The binder covered a patch on a cohesin domain-containing protein from an uncultured Acetatifactor species, where a largely hydrophobic helix face lay among strands and loops bearing charged side chains. All structures and outcomes described here were computed, so they are plausible predictions that no experiment has checked.

Target sequence: INMNGIYDVYDYAYTMFHLDDGTTMTGKPEGSIALVPESESVKAGETFTMTVLAKDALNVNAFGKVIDYNPAKLEFVSIEGNDSVKQMENLTVNKVYSDGTAYVNLAFANRGNKKLYNGSDELAVITMKALVDVRPAEEMECEGVLLIGPGFDTV

Starting binder: SKEELIKEFIKKLKKLQQEFDDEQDEESKGVGPEELEEFLKKRKKARREFQGKVNKLIAKYKNKINN

Structure prediction before any mutation:
């Protein structure tokens, strides 16, 4: 993860924990978080969403993923957190490199370890724009969203 | 307020990340296969220095929030 010099959600979780000390919750993270495309295929010029969906999540203090994409095919538009993660800070950033690569560094983290997320909810919505005809799941990795617990355990 | 300071911290944190990304993008221009290993060593060092800047920012805002 640090090989590309990216400050990822694990680093953000550590940062936000140390910014706002408090009583530390405990528990190991469980469950999964994945991206679910709005459509199987999208035409050039159209916007589409990727929903960040939790399934049986437990003890989540932060979650995120560095999601590479081809900026010749897609453009990042926005990301919004839903009500279920209102207490988390949205630390997501987008970078397009001059070498023709790009990423969305998905990152949501609590302040400290005070209130953990548990549930099965739509956590956030990423909006992208297709610059060519695409199949979203072929262009953006949908699995492997990292879940971080109060003690910095991961799944 | 505490909330205002946290929002200010996050804004500055995102700016630091963007500046680091921009610097790394500029440094990567013209790096070929023969230079890659040495470049990755430089990036690892730069990442460590970046972490140092983040740690200072945390300390600054933690002090402001607690006082």
């Amino acid at each position: 993860i640090n090989m590309n010099g990216i400050y990822d959600v694990y680093d953000y979780a550590y940062t936000m924990f140390h910014l706002d000390d408090g009583t530390t919750m405990t528990g190991k993270p469980e469950g999964s978080i994945a991206l679910v495309p709005e459509s199987e295929s999208v035409k050039a010029g159209e916007t589409f969403t990727m929903t960040v969906l939790a399934k049986d999540a437990l003890n989540v203090n932060a979650f995120g993923k560095v999601i590479d994409y081809n900026p010749a095919k897609l453009e990042f538009v926005s990301i919004e957190g839903n009500d279920s993660v209102k207490q988390m800070e949205n630390l997501t950033v987008n970078k397009v490199y001059s070498d023709g690569t790009a990423y969305v560094n998905l990152a949501f983290a609590n302040r400290g370890n005070k209130k953990l997320y548990n549930g099965s909810d739509e956590l956030a919505v990423i909006t992208m724009k297709a610059l060519v005809d695409v199949r979203p799941a072929e262009e953006m990795e949908c699995e492997g969203v990292l879940l971080i617990g109060p003690g910095f355990d991961t799944v | 307020s505490k909330e205002e300071l946290i929002k200010e911290f996050i804004k500055k944190l995102k700016k630091l990340q963007q500046e680091f990304d921009d610097e790394q993008d500029e440094e990567s221009k013209g790096v070929g296969p023969e230079e890659l290993e040495e470049f990755l060593k430089k990036r690892k060092k730069a990442r460590r220095e970046f972490q140092g800047k983040v740690n200072k920012l945390i300390a600054k805002y933690k002090n402001k929030i607690n006082n």

The binder, 67 residues long, met this surface with two helices. In the first, F9, I10 and L13 rested against the target's Y12, T15, L19 and L91, while D22 and D25 paired with target K95. In the second, F50 lay against target Y7, and R47 formed a salt bridge with target D11. Each variant was made from the best design so far, called the baseline. Residues belong to the binder unless marked as the target's.

The K2Y+Q17V variant was predicted to associate with the target more readily than the starting design. Y2 replaced a salt bridge to target D20 with a hydrogen bond and removed a positive charge from beside target K114. V17 kept target Y7 and exchanged target V93 for Y12, placing a compact hydrophobic group against two aromatic rings. Either change could have helped, and both entered the baseline.

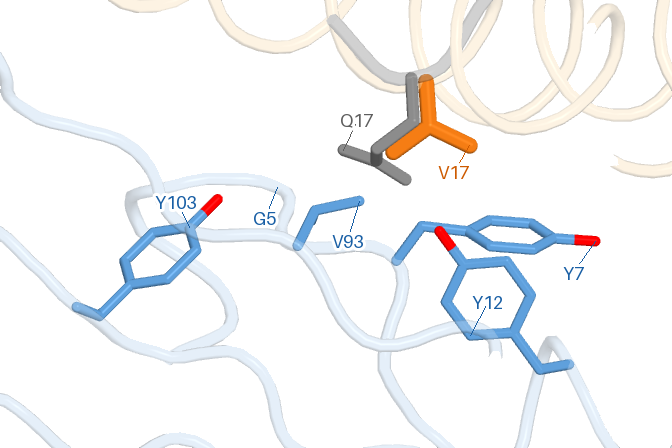
Q17V near target Y7, Y12 and V93, with the old side chain gray, the new one orange and target residues blue. Only one of the repeated predictions is pictured each time, with dashes for its possible hydrogen bonds; the discussion ignores those that don't recur across predictions.

I10V+Q24M had a favorable predicted effect on binding. The smaller V10 still touched target E89 and L91, and position 24 made no lasting contact before or after. Further along the helix, D25 regained a salt bridge to target K95 that the previous variant had lost, which may have contributed. Both changes were kept.

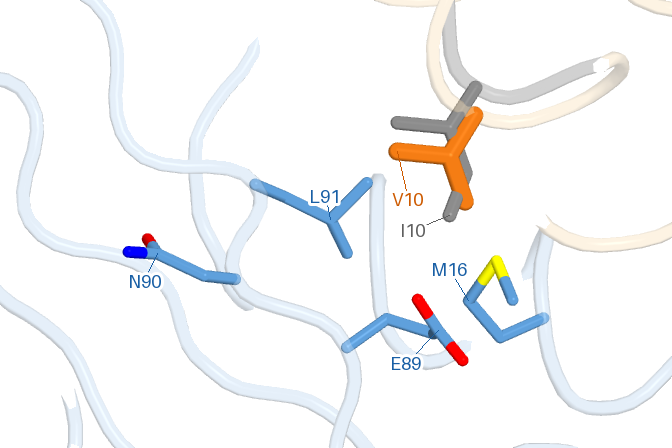
I10V beside target M16, E89 and L91.

For V17F+Q51L, the prediction was a large loss of binding. V17 had rested against target Y7 and Y12, and Q51 against target M3, but the variant could not be placed reliably on the target. Phenylalanine may have been too bulky, though there were no new contacts to confirm this.

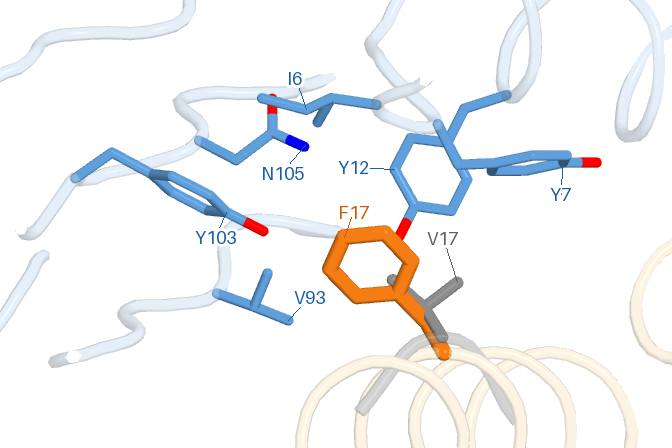
V17F among target Y7, Y12 and V93.

With Y2M, the modelled binder appeared to hold the target less tightly. Methionine stayed against target R111 but lacked the hydroxyl to hydrogen-bond with target D20, and E3 lost its salt bridge to target R111. The baseline kept its tyrosine.

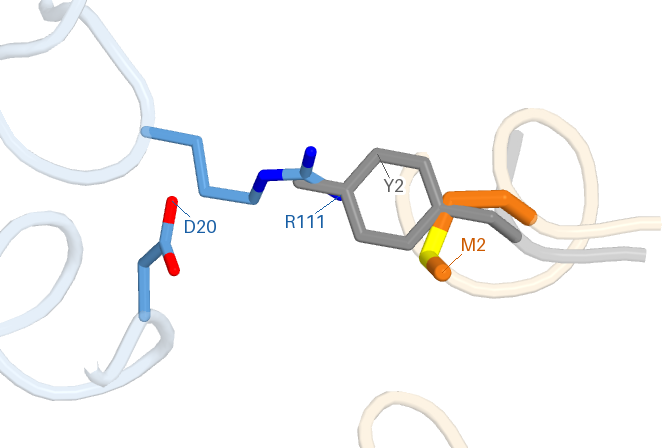
Y2M near target D20 and R111.

Q18F+R47T brought a large decrease in predicted binding and was discarded. F18 lay against target K95 instead of V93, while D25 lost its salt bridge to that lysine. The short, neutral T47 gave up arginine's salt bridge to target D11 and its hydrogen bond to the backbone of target N2. Either broken charge pair could have been costly.

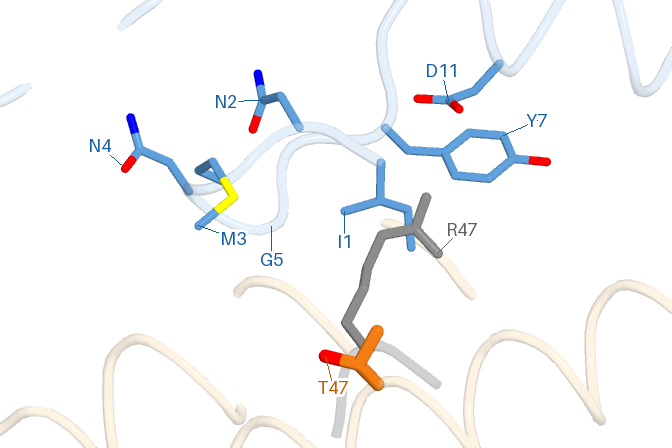
R47T with target N2, M3 and D11.

The F50L variant was expected to associate more readily than the baseline, and replaced it. Leucine maintained the second helix's contact with target Y7, and V10 gained one with target M16. The smaller side chain may have let the helices settle more snugly.

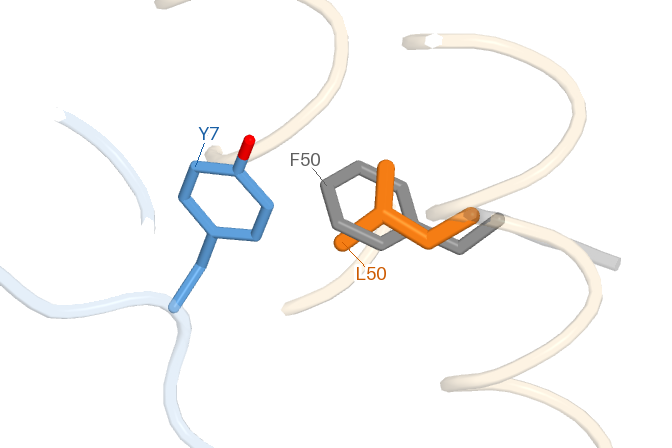
F50L beside target Y7.

The computed effect of F20Y+E23R+E27L on binding was favorable. Y20 still lay against target G5 and now hydrogen-bonded to its backbone, which glycine leaves accessible. Positions 23 and 27 had no stable target contacts in either form. The new bond was a plausible cause but was never tested alone, and all three changes were carried forward.

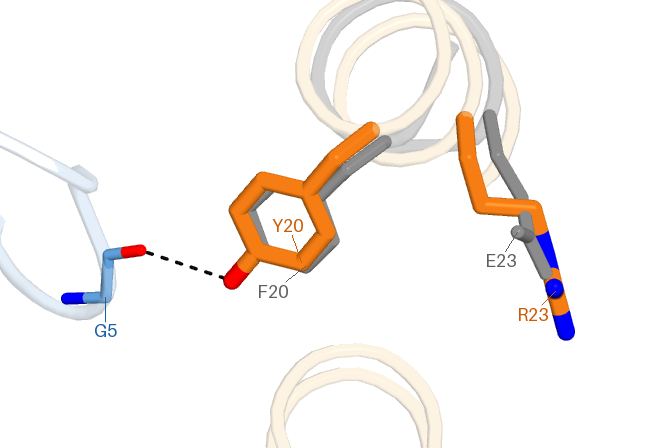
F20Y and E23R, shown with target G5.

For Y2M+F39Y, the prediction was essentially no change in binding, so the baseline stood. M2 lost the hydrogen bond to target D20 and only grazed target R111, while position 39 remained off the interface. The contacts did not explain why losing that bond was tolerated this time.

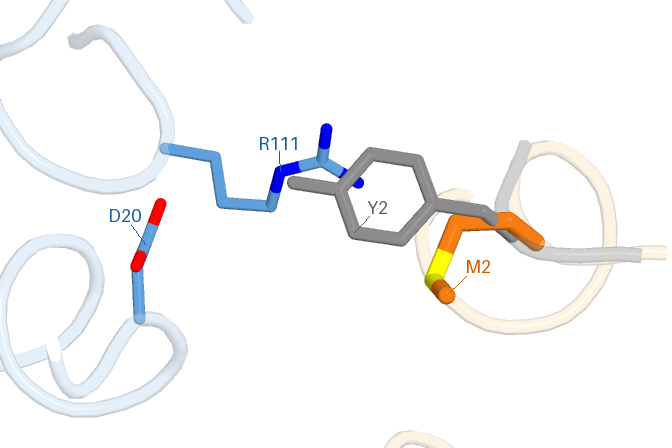
Y2M beside target D20 and R111.

With G52A, the binder was predicted to hold the target about as tightly as before. Alanine generally favors a helix more than glycine does, but neither engaged the target from this position in the second helix. The change was not kept.

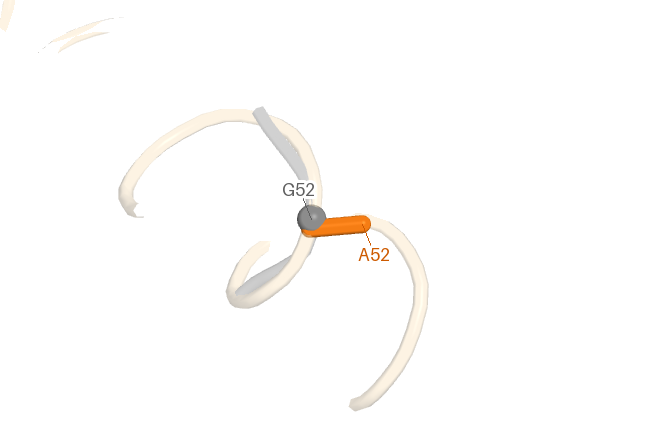
G52A, with no target residue close enough to be drawn.

Predicted binding decreased sharply with Y2M+L36A, and no dependable bound arrangement emerged. In the baseline, Y2 had bonded to target D20, whereas L36 had no regular partner on the target. The leucine may have supported the binder's own fold, a role that interface contacts would not reveal.

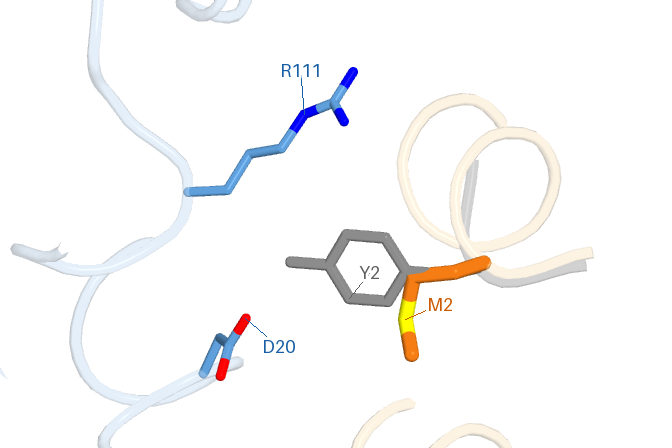
Y2M near target D20 and R111, with the variant laid onto the baseline's pose.

The Y2L+I6F+K62Y variant was predicted to associate less readily than the baseline. L2 lost the bond to target D20, and the larger F6 reached target M16 as F9 lost touch with it. Y62 traded a salt bridge with target D21 for hydrogen bonds and packing around target H18, L19 and D21. The added contacts apparently did not repay what was displaced.

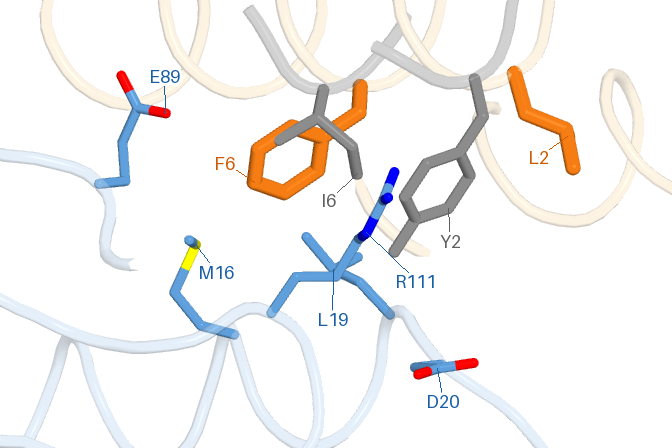
I6F and Y2L with target M16, L19, D20, E89 and R111.

E35D+F39Y had a roughly neutral effect on computed binding and was set aside. Both were conservative changes at second-helix positions that made no persistent target contact before or after. A new contact between M24 and target G5 brought no evident benefit.

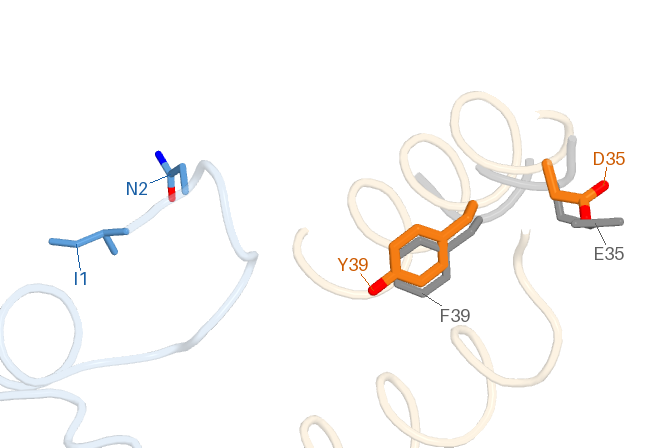
F39Y and E35D, shown with target I1 and N2.

The prediction for L13Q+L50Y was a large loss of binding. Q13 stayed against target Y12 and T15 and added a hydrogen bond to the threonine, while position 50 lost its hold on target Y7. Burying a polar amide can cost more than one hydrogen bond returns, although the lost packing could also have been responsible.

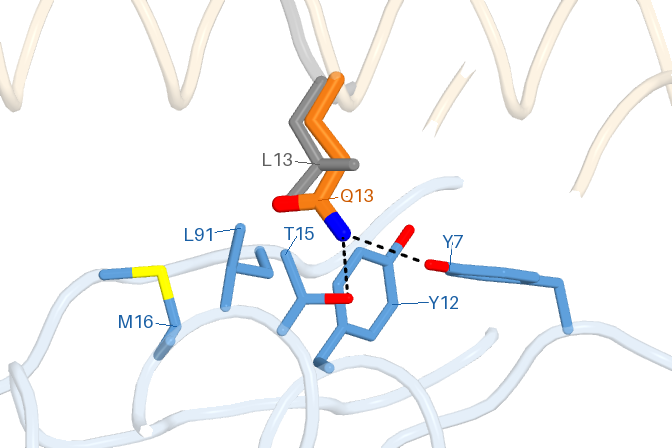
L13Q among target Y7, Y12, T15, M16 and L91.

With V17L, the modelled binder appeared to bind far less tightly. Leucine touched target Y7 and Y12 just as valine had, but its neighbors suffered: L13 lost target T15, Q18 lost target V93, and K14 lost its hydrogen bond to the backbone of target T92. This suggested a tight space in which a longer side chain pushed the first helix out of position.

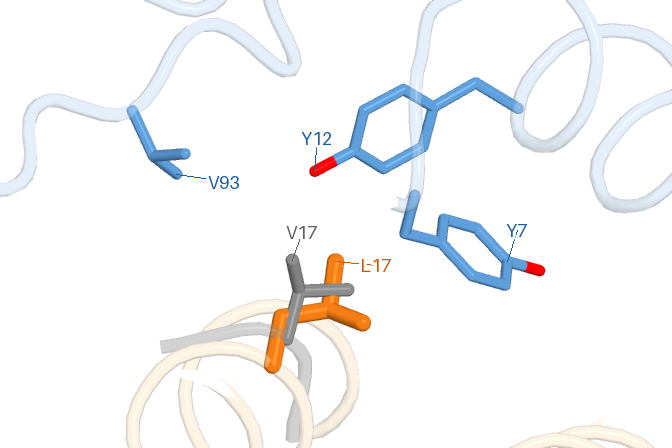
V17L beside target Y7, Y12 and V93.

Y20I+D25N produced a steep decrease in predicted binding. I20 lost both the packing and the hydrogen bond at target G5. The uncharged N25 retained only target Y97, giving up the salt bridge to target K95 and the hydrogen bonds to target S98. The binder's D21 also let go of target K95 and Y103. With two polar anchors disturbed together, the cost could not be divided between them.

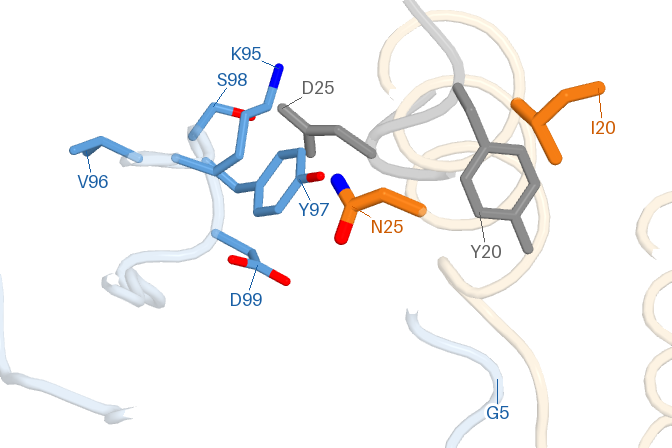
D25N and Y20I with target G5, K95, Y97 and S98.

The R47Q variant was expected to associate less readily than the baseline. Arginine had lain against target Y7 while pairing with target D11, whereas glutamine touched only target I1. This lone change suggested that arginine's reach and charge mattered, in keeping with the earlier variant containing R47T.

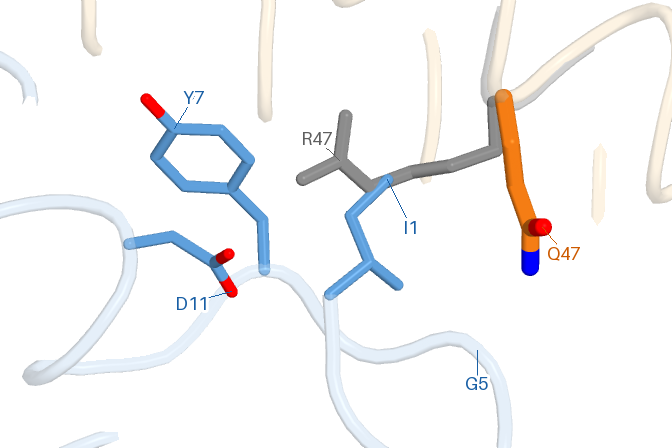
R47Q near target I1, Y7 and D11.

The predicted effect of L13F+Y61V on binding was strongly unfavorable. F13 kept target Y12 and T15 and added target Y7, M16 and L91, but Y2 lost target D20 and I6 lost target L19. Position 61 merely brushed target L19 in either form. The large ring may have gained its contacts by prying the start of the helix away.

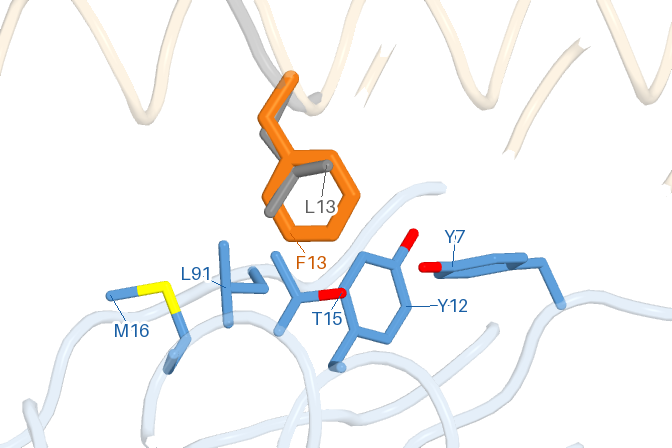
L13F among target Y7, Y12, T15, M16 and L91.

For Y2M+F39Y+G52A, the prediction was no appreciable change in binding. M2 again gave up the bond to target D20, and positions 39 and 52 stayed clear of the interface. Combining two neutral variants gave no reason to replace the baseline.

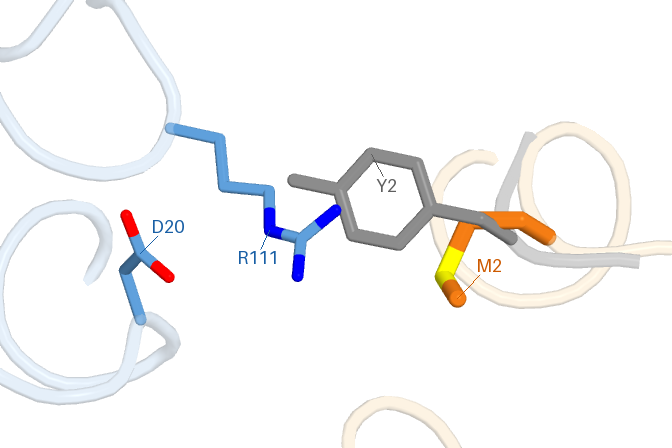
Y2M with target D20 and R111.

With Y2M alone on this baseline, the binder was predicted to bind about as tightly, and the change was not adopted. The bond to target D20 and the salt bridge between E3 and target R111 disappeared, as they had when the same change hurt an earlier baseline. The intervening changes may have made those contacts dispensable. The result also pointed to L36A, alone or in combination, as the source of the loss in Y2M+L36A.

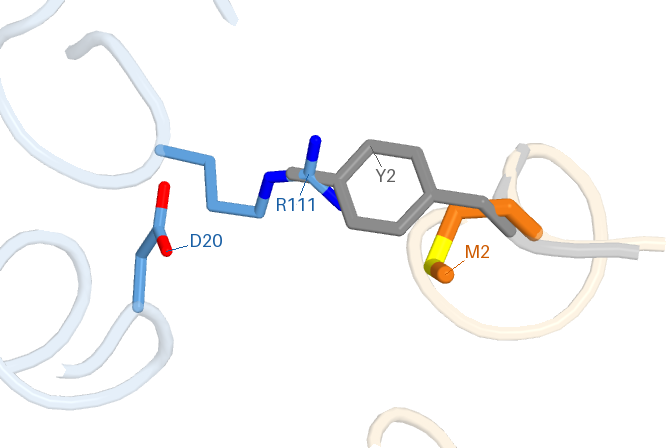
Y2M next to target D20 and R111.

The best design overall carried K2Y+I10V+Q17V+F20Y+E23R+Q24M+E27L+F50L. It was predicted to bind far better than the starting design, with a confidently modelled interface.

Final binder: SYEELIKEFVKKLKKLVQEYDDRMDELSKGVGPEELEEFLKKRKKARRELQGKVNKLIAKYKNKINN

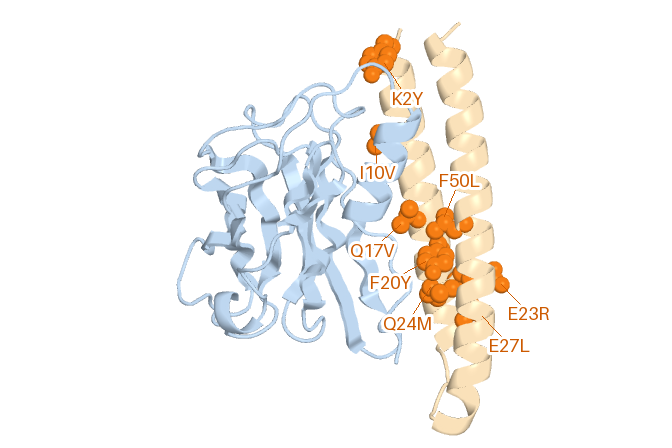
The final complex, with the target pale blue, the binder pale orange and side chains that differ from the start as orange spheres.

The predictions favored a hydrophobic center built from modest aliphatic side chains: V10 against target M16 and L91, L13 against target Y12 and T15, V17 against target Y7 and Y12, and L50 against target Y7. I6, F9, I58 and I65 extended this cover along the target's helix. Around the center, they favored matched polar groups: arginine at 47 for target D11, aspartate at 25 for target K95 and S98, and tyrosine at 20 for the backbone of target G5, though the last two were only tested alongside other changes. Position 2 accepted tyrosine or methionine in the final design, and conservative changes at 35, 39 and 52 made little difference.

The predictions argued against side chains larger than valine at 17 and against removing the charge at 47. Variants with a polar or aromatic residue at 13, tyrosine at 50, a neutral residue at 25 or alanine at 36 also fared poorly, each with a second change present. On this surface, a close fit that preserved neighboring contacts was generally favored over extra bulk that added new ones.